Side-chain swaps in a nanobody designed against a GSKIP domain protein

The target was a GSKIP_dom domain-containing protein from Ascarididae.

Target sequence: MASLSLVEEEAMATVNELPFAVDSIAISDALPRTDELIYINITTCEQKSYCLELTAHGWRVVSTRHDHLDEQPENKELSGRYFETAYQFLDVVSPAYRQRFGNKLIAELYKLSNDKEHSPPSERL

Starting nanobody, numbered sequentially along the chain: QVQLVETGGGLVQAGGSLRLSCAASGSISSINYMGWFRQAPGKEREFVATINRSGGDAYYADSVKGRFTISRDNGKNMVYLQMHSLKPEDTAIYYCAAIEVLYILRLDLKLYWGQGTQVTVSS

All structures and binding effects described here were predicted by computation, and none was measured.

In the first trial, p.Leu111His in the binder's CDR3 lowered predicted affinity relative to the starting design. The leucine had rested against target Leu112, whereas the histidine variant could not be placed on the target with confidence. A polar ring may have been a poor neighbour for that nonpolar side chain.

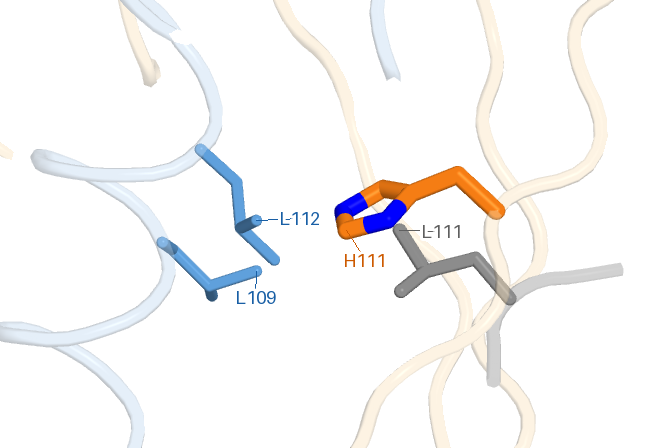
The p.Leu111His swap, with the old side chain in gray, the new one in orange and target Leu109 and Leu112 in blue. Each close-up shows one of several predicted models, with close polar atoms joined by dashes; the text follows the consensus of the predictions, so the two can differ.

With p.Leu111Val, predicted affinity held roughly steady. The shorter valine made no lasting contact with the target, and binder Glu44 also left target Asn114. The packing on target Leu112 therefore seemed dispensable, suggesting that histidine had introduced a problem of its own. The starting design was retained.

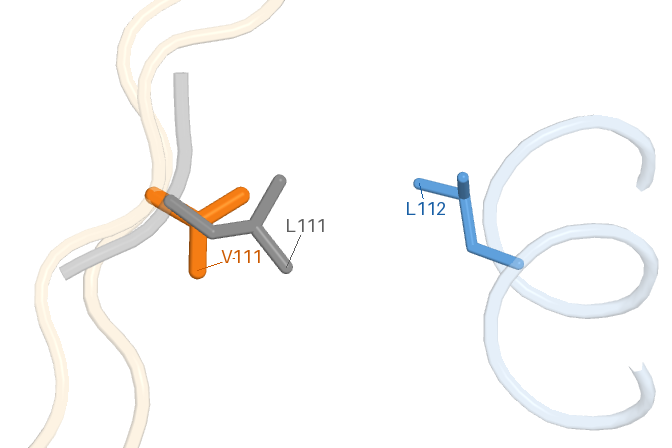
Binder p.Leu111Val beside target Leu112.

The CDR3 swap p.Leu107Met left predicted affinity essentially unchanged. Leucine had packed against target Phe101, Lys104 and Glu108, and methionine kept these neighbours while also reaching target Leu105. Exchanging one nonpolar chain for a more flexible one brought no evident benefit, and the swap was not kept.

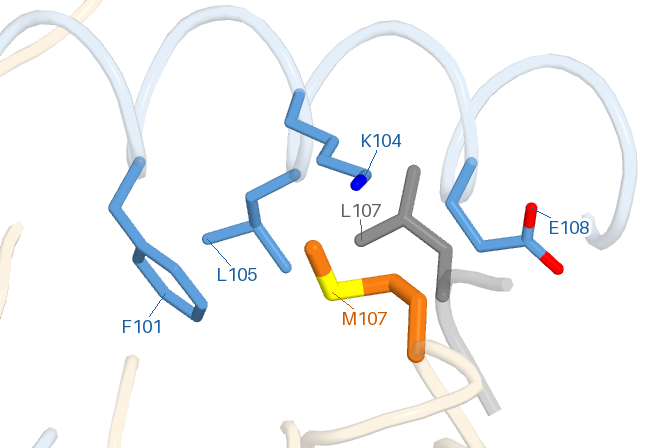
Binder p.Leu107Met with target Phe101, Lys104, Leu105 and Glu108.

Predicted affinity also stayed level after p.Ser30Asn in CDR1. Serine had only grazed target Glu84 and Gln88, and asparagine found no steady partner, although the binder's pose shifted. The position appeared peripheral, and serine was retained.

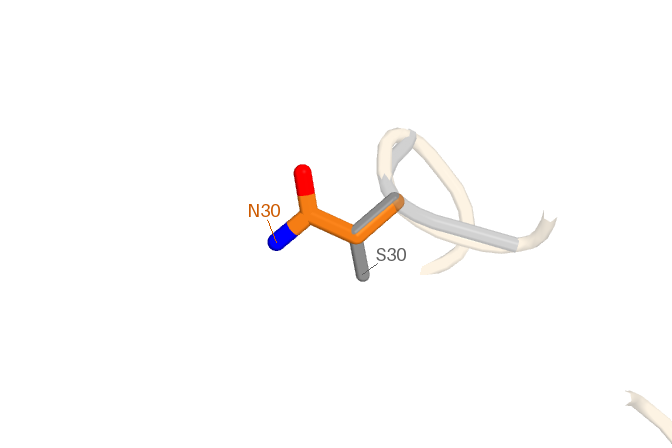
The p.Ser30Asn swap, with the old binder laid onto the new pose and no target residue close enough to draw.

In the next trial, p.Tyr59Ser in CDR2, predicted affinity fell. Tyrosine had lain against target Gly102 and Ile106 and hydrogen bonded to the backbone of target Arg98. The serine variant gave no reliable pose. Glycine leaves a helix surface open for a flat ring to cover, and serine was probably too small to do so.

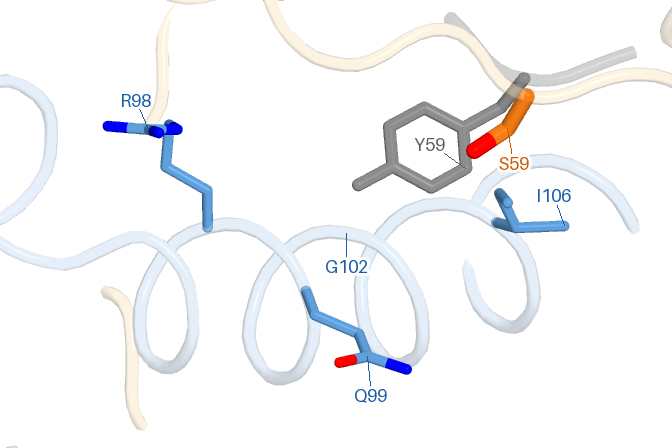
Binder p.Tyr59Ser with target Arg98, Gln99, Gly102 and Ile106.

The CDR2 swap p.Ser54Asn made little difference to predicted affinity. Serine had touched target Asp91, and asparagine extended the contact to target Val92, while binder Glu44 lost its contact with target Asn114. The starting design remained the best design so far.

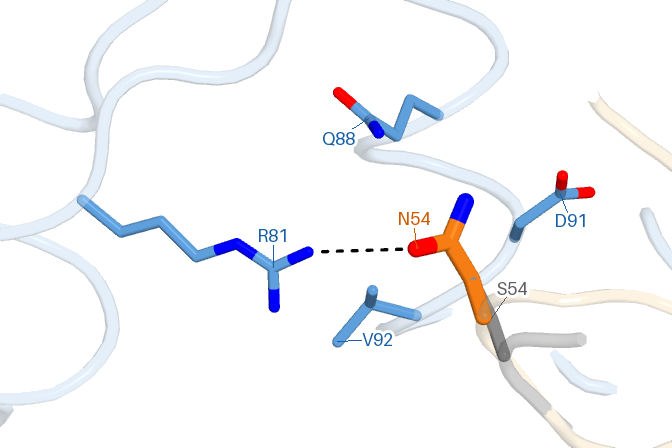
Binder p.Ser54Asn with target Arg81, Gln88, Asp91 and Val92.

Predicted affinity rose with p.Ser54Gln. Where serine had met only target Asp91, glutamine packed on both Asp91 and Val92. Asparagine had reached the same residues without a gain, so the contacts alone did not explain the difference, though glutamine's extra methylene may have allowed an easier fit. This variant became the best design so far.

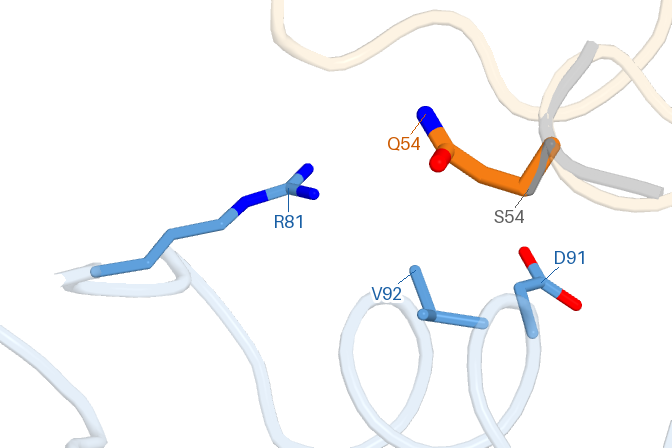
Binder p.Ser54Gln with target Arg81, Asp91 and Val92.

On that background, p.Tyr59Ala brought a fall in predicted affinity. Alanine still touched target Ile106 but lost the packing on Gly102 and the hydrogen bond to Arg98. Farther away, binder Arg45 and Trp113 parted from target Pro120 and Ser119, respectively. As with serine, a small side chain apparently left too much of the helix uncovered.

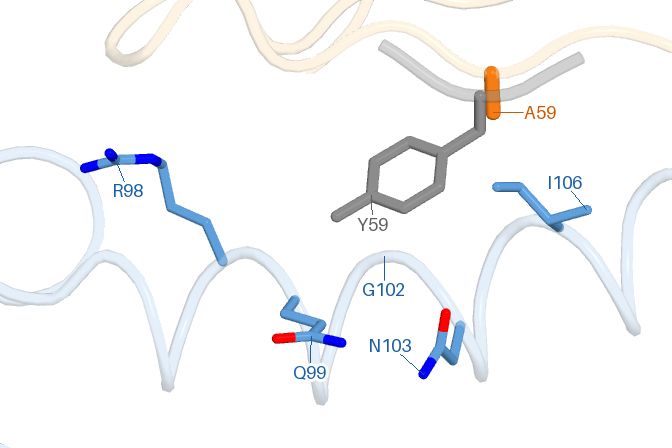
Binder p.Tyr59Ala with target Arg98, Gln99, Gly102, Asn103 and Ile106.

Predicted affinity fell sharply with p.Tyr33Glu in CDR1. The tyrosine had packed against target Phe101 and Leu105, and without it the modelled binding position was uncertain. Glutamate both removed an aromatic ring and put a charge against a hydrophobic patch, where it would be costly to bury. Either effect could have contributed.

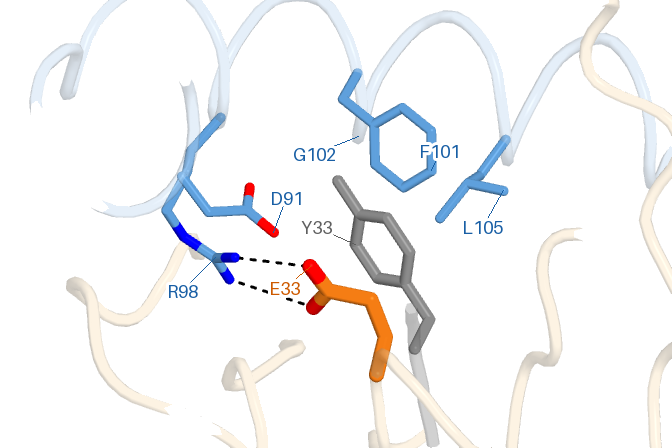
Binder p.Tyr33Glu with target Asp91, Arg98, Phe101, Gly102 and Leu105.

The CDR3 swap p.Leu107Ser raised predicted affinity. Serine gave up leucine's packing on target Phe101, Lys104 and Glu108 and instead hydrogen bonded to Glu108. New hydrogen bonds also joined binder Asn32 to target Asp91 and the backbone of binder Leu102 to target Tyr87. Binder Ile104 exchanged target Tyr87 for Lys104, while binder Asn52 and Leu109 left target Arg98 and Glu108, respectively. A small hydroxyl group probably suited this charged spot better than leucine or methionine, and may have let the loop resettle. The best design so far now carried p.Ser54Gln/p.Leu107Ser.

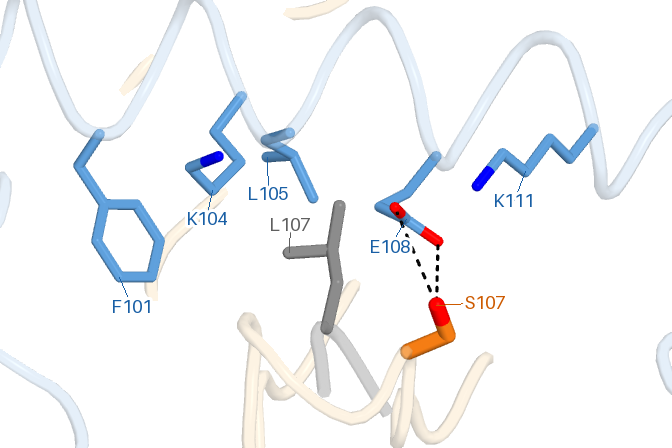
Binder p.Leu107Ser with target Phe101, Lys104, Leu105, Glu108 and Lys111.

Against this design, predicted affinity dropped with p.Ile104Gly in CDR3. Isoleucine had nestled among target Phe20, Phe101, Lys104, Leu105 and Glu108, with its backbone hydrogen bonded to target Glu17. Glycine merely brushed Glu17. The hydrogen bonds from binder Asn32 and Leu102 also disappeared, as did the packing of binder Tyr103 on target Glu17. Removing the side chain probably emptied a largely hydrophobic site and loosened the loop.

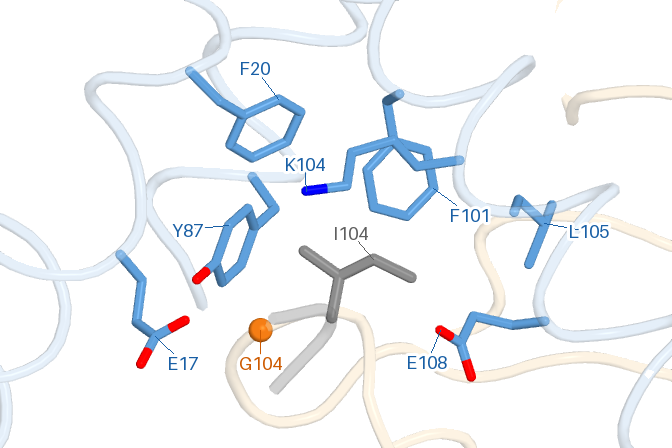
Binder p.Ile104Gly with target Glu17, Phe20, Tyr87, Phe101, Lys104, Leu105 and Glu108.

The trial of p.Val101Leu, also in CDR3, lowered predicted affinity. Both side chains packed on target Phe101. Elsewhere, binder Leu105 lost target Phe20, and binder Asn52 regained target Arg98. The local contacts offered no clear explanation, although the larger leucine may have nudged the loop out of place.

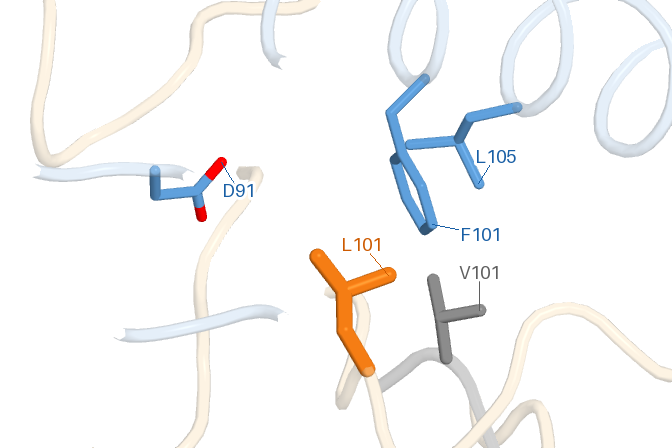
Binder p.Val101Leu with target Asp91, Phe101 and Leu105.

A steep fall in predicted affinity followed p.Gly55Asp in CDR2. Glycine had made only glancing contact with target Arg98, and no dependable pose emerged for the aspartate variant. Although an acid might be expected to pair with arginine, the loop may have needed glycine's small size or its unusual backbone freedom. The contacts could not settle the question.

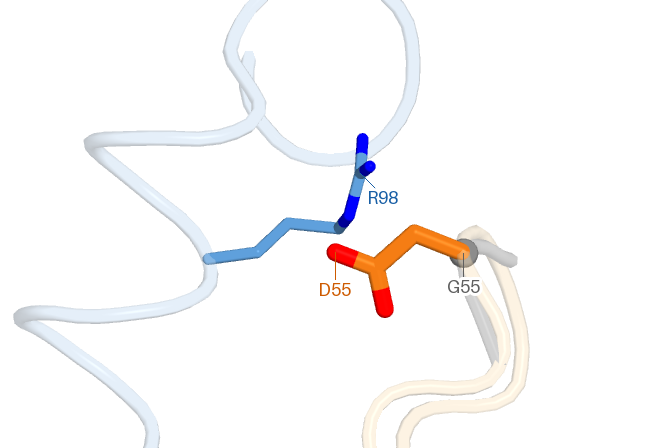
The p.Gly55Asp swap near target Arg98, with the variant laid onto the earlier design's pose.

With p.Ile104Pro, predicted affinity declined. Proline packed on target Tyr87 and Phe101 but lost isoleucine's contacts with Phe20, Lys104, Leu105 and Glu108. The backbone hydrogen bond to target Glu17 vanished, consistent with proline's lack of an amide hydrogen, and so did the bond from binder Leu102 to target Tyr87. The compact, rigid ring seemed unable to fill the site as isoleucine had.

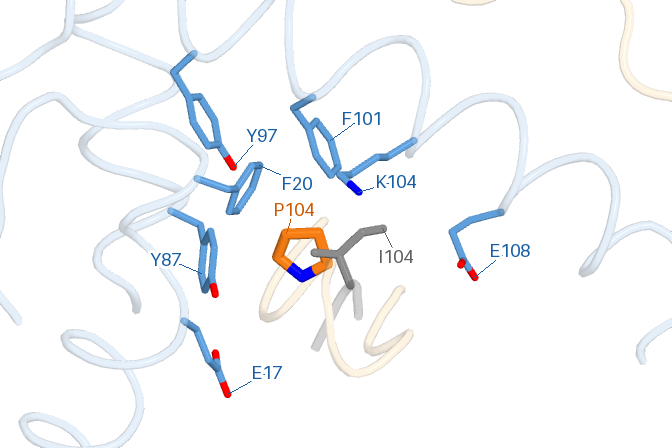
Binder p.Ile104Pro with target Glu17, Phe20, Tyr87, Tyr97, Phe101, Lys104 and Glu108.

The swap p.Tyr59Ile reduced predicted affinity. Isoleucine preserved the packing on target Gly102 and Ile106 but not the hydrogen bond to Arg98. Binder Asn32, Phe47 and Thr50 lost contacts with target Asp91, Ser113 and Leu109, respectively, while binder Gln54 and Leu109 gained target Gln88 and Glu108. Hydrophobicity alone appeared insufficient, perhaps because a branched chain sat differently on the helix than a flat ring.

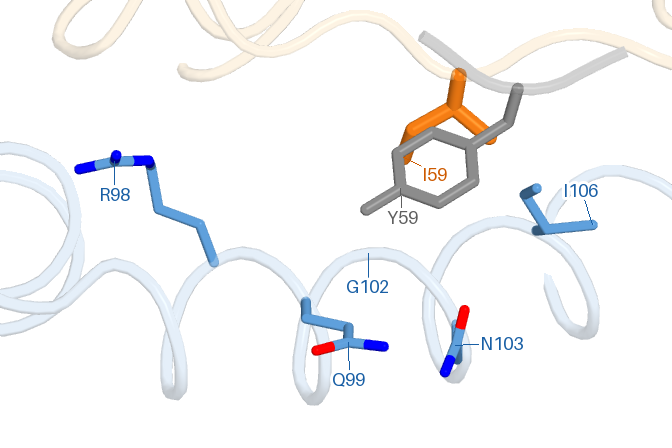
Binder p.Tyr59Ile with target Arg98, Gln99, Gly102, Asn103 and Ile106.

Predicted affinity fell with p.Ile104Val. Of isoleucine's target partners, valine retained only Phe101, and the backbone hydrogen bonds to target Glu17 and, from binder Leu102, to Tyr87 were lost. Valine is just one carbon smaller, so this result, alongside those for glycine and proline, suggested that the site needed isoleucine's full reach.

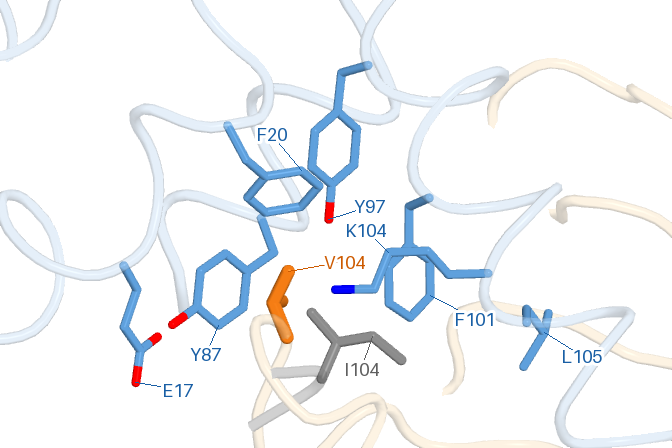
Binder p.Ile104Val with target Glu17, Phe20, Tyr87, Tyr97, Phe101, Lys104 and Leu105.

With p.Tyr59Phe, predicted affinity rose. Phenylalanine gave up the hydrogen bond to target Arg98, kept Gly102 and Ile106, and added packing on Gln99 and Asn103. Binder Tyr33 gained target Gly102 and binder Asn52 regained target Arg98, although binder Leu102 lost its bond to target Tyr87. Together with the serine, alanine and isoleucine results, this implied that the ring mattered and the hydroxyl did not need to be there. The swap joined Gln54 and Ser107 in the best design so far.

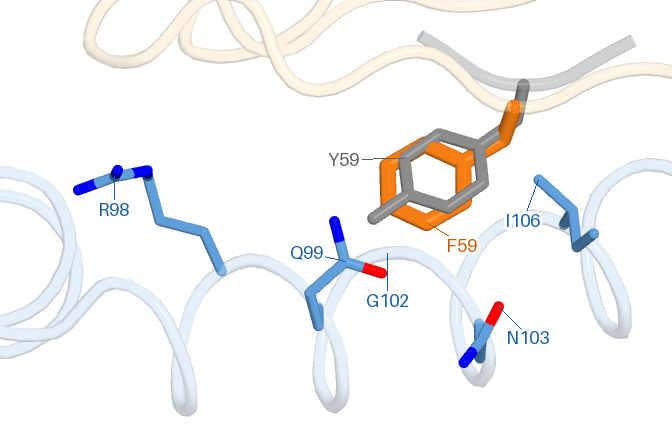
Binder p.Tyr59Phe with target Arg98, Gln99, Gly102, Asn103 and Ile106.

The CDR2 swap p.Asn52Phe caused a large fall in predicted affinity. Asparagine had hydrogen bonded to target Asp91 and packed on Arg98, whereas phenylalanine only rested against Asp91. Binder Ser29, Tyr33 and Gln54 also lost contacts with target Gln88, Gly102 and Asp91, respectively. The bulky ring probably deprived the carboxylate of a polar partner and crowded its neighbours, and the swap was discarded.

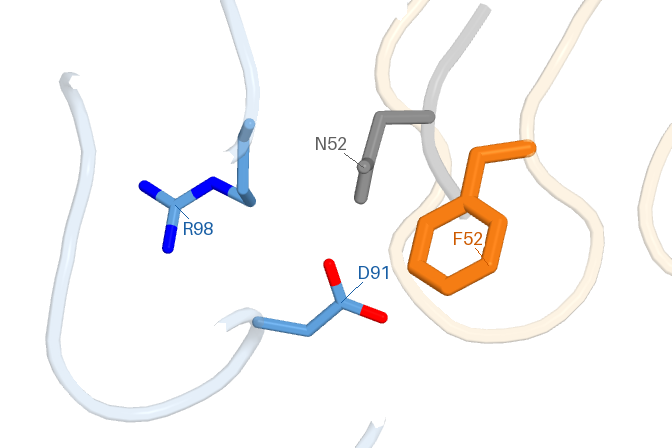
Binder p.Asn52Phe with target Asp91 and Arg98.

The best design overall carried p.Ser54Gln/p.Tyr59Phe/p.Leu107Ser. Its predicted affinity was far above that of the starting nanobody, and its interface was modelled with confidence.

Final sequence: QVQLVETGGGLVQAGGSLRLSCAASGSISSINYMGWFRQAPGKEREFVATINRQGGDAFYADSVKGRFTISRDNGKNMVYLQMHSLKPEDTAIYYCAAIEVLYILRSDLKLYWGQGTQVTVSS

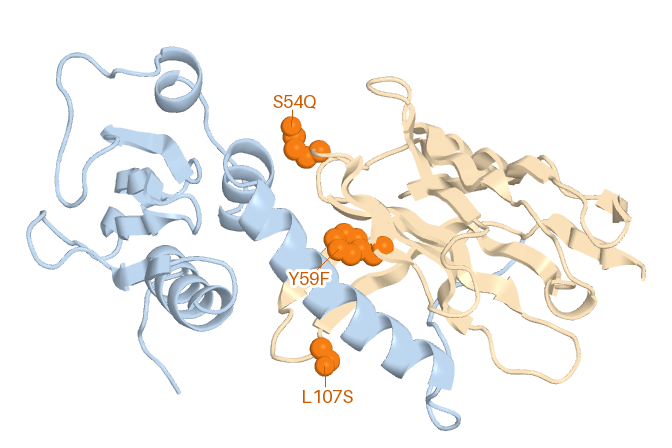
The final complex, with the target in pale blue, the binder in pale orange and the side chains that differ from the start as orange spheres.

Overall, the predictions favored nonpolar cover for the target's helical face from Phe101 to Leu109. This meant an aromatic ring at binder position 59, preferably phenylalanine, over target Gly102 and Ile106, and binder Tyr33 against target Phe101 and Leu105. In CDR3 they favored Val101 on target Phe101 and the full length of Ile104 reaching target Phe20 and Phe101. Binder Phe37, Phe47, Thr50 and Ile99 packed around target Leu109, and binder Asp57 formed a salt bridge with target Arg98, but these positions were not varied.

Beside the target's acidic residues, the predictions favored neutral polar side chains: binder Asn52 and Gln54 at target Asp91, and binder Ser107 at target Glu108. They disfavored acids at binder positions 33 and 55, a bulky ring at 52, small or branched residues at 59, leucine at 101, shorter side chains at 104 and histidine at 111.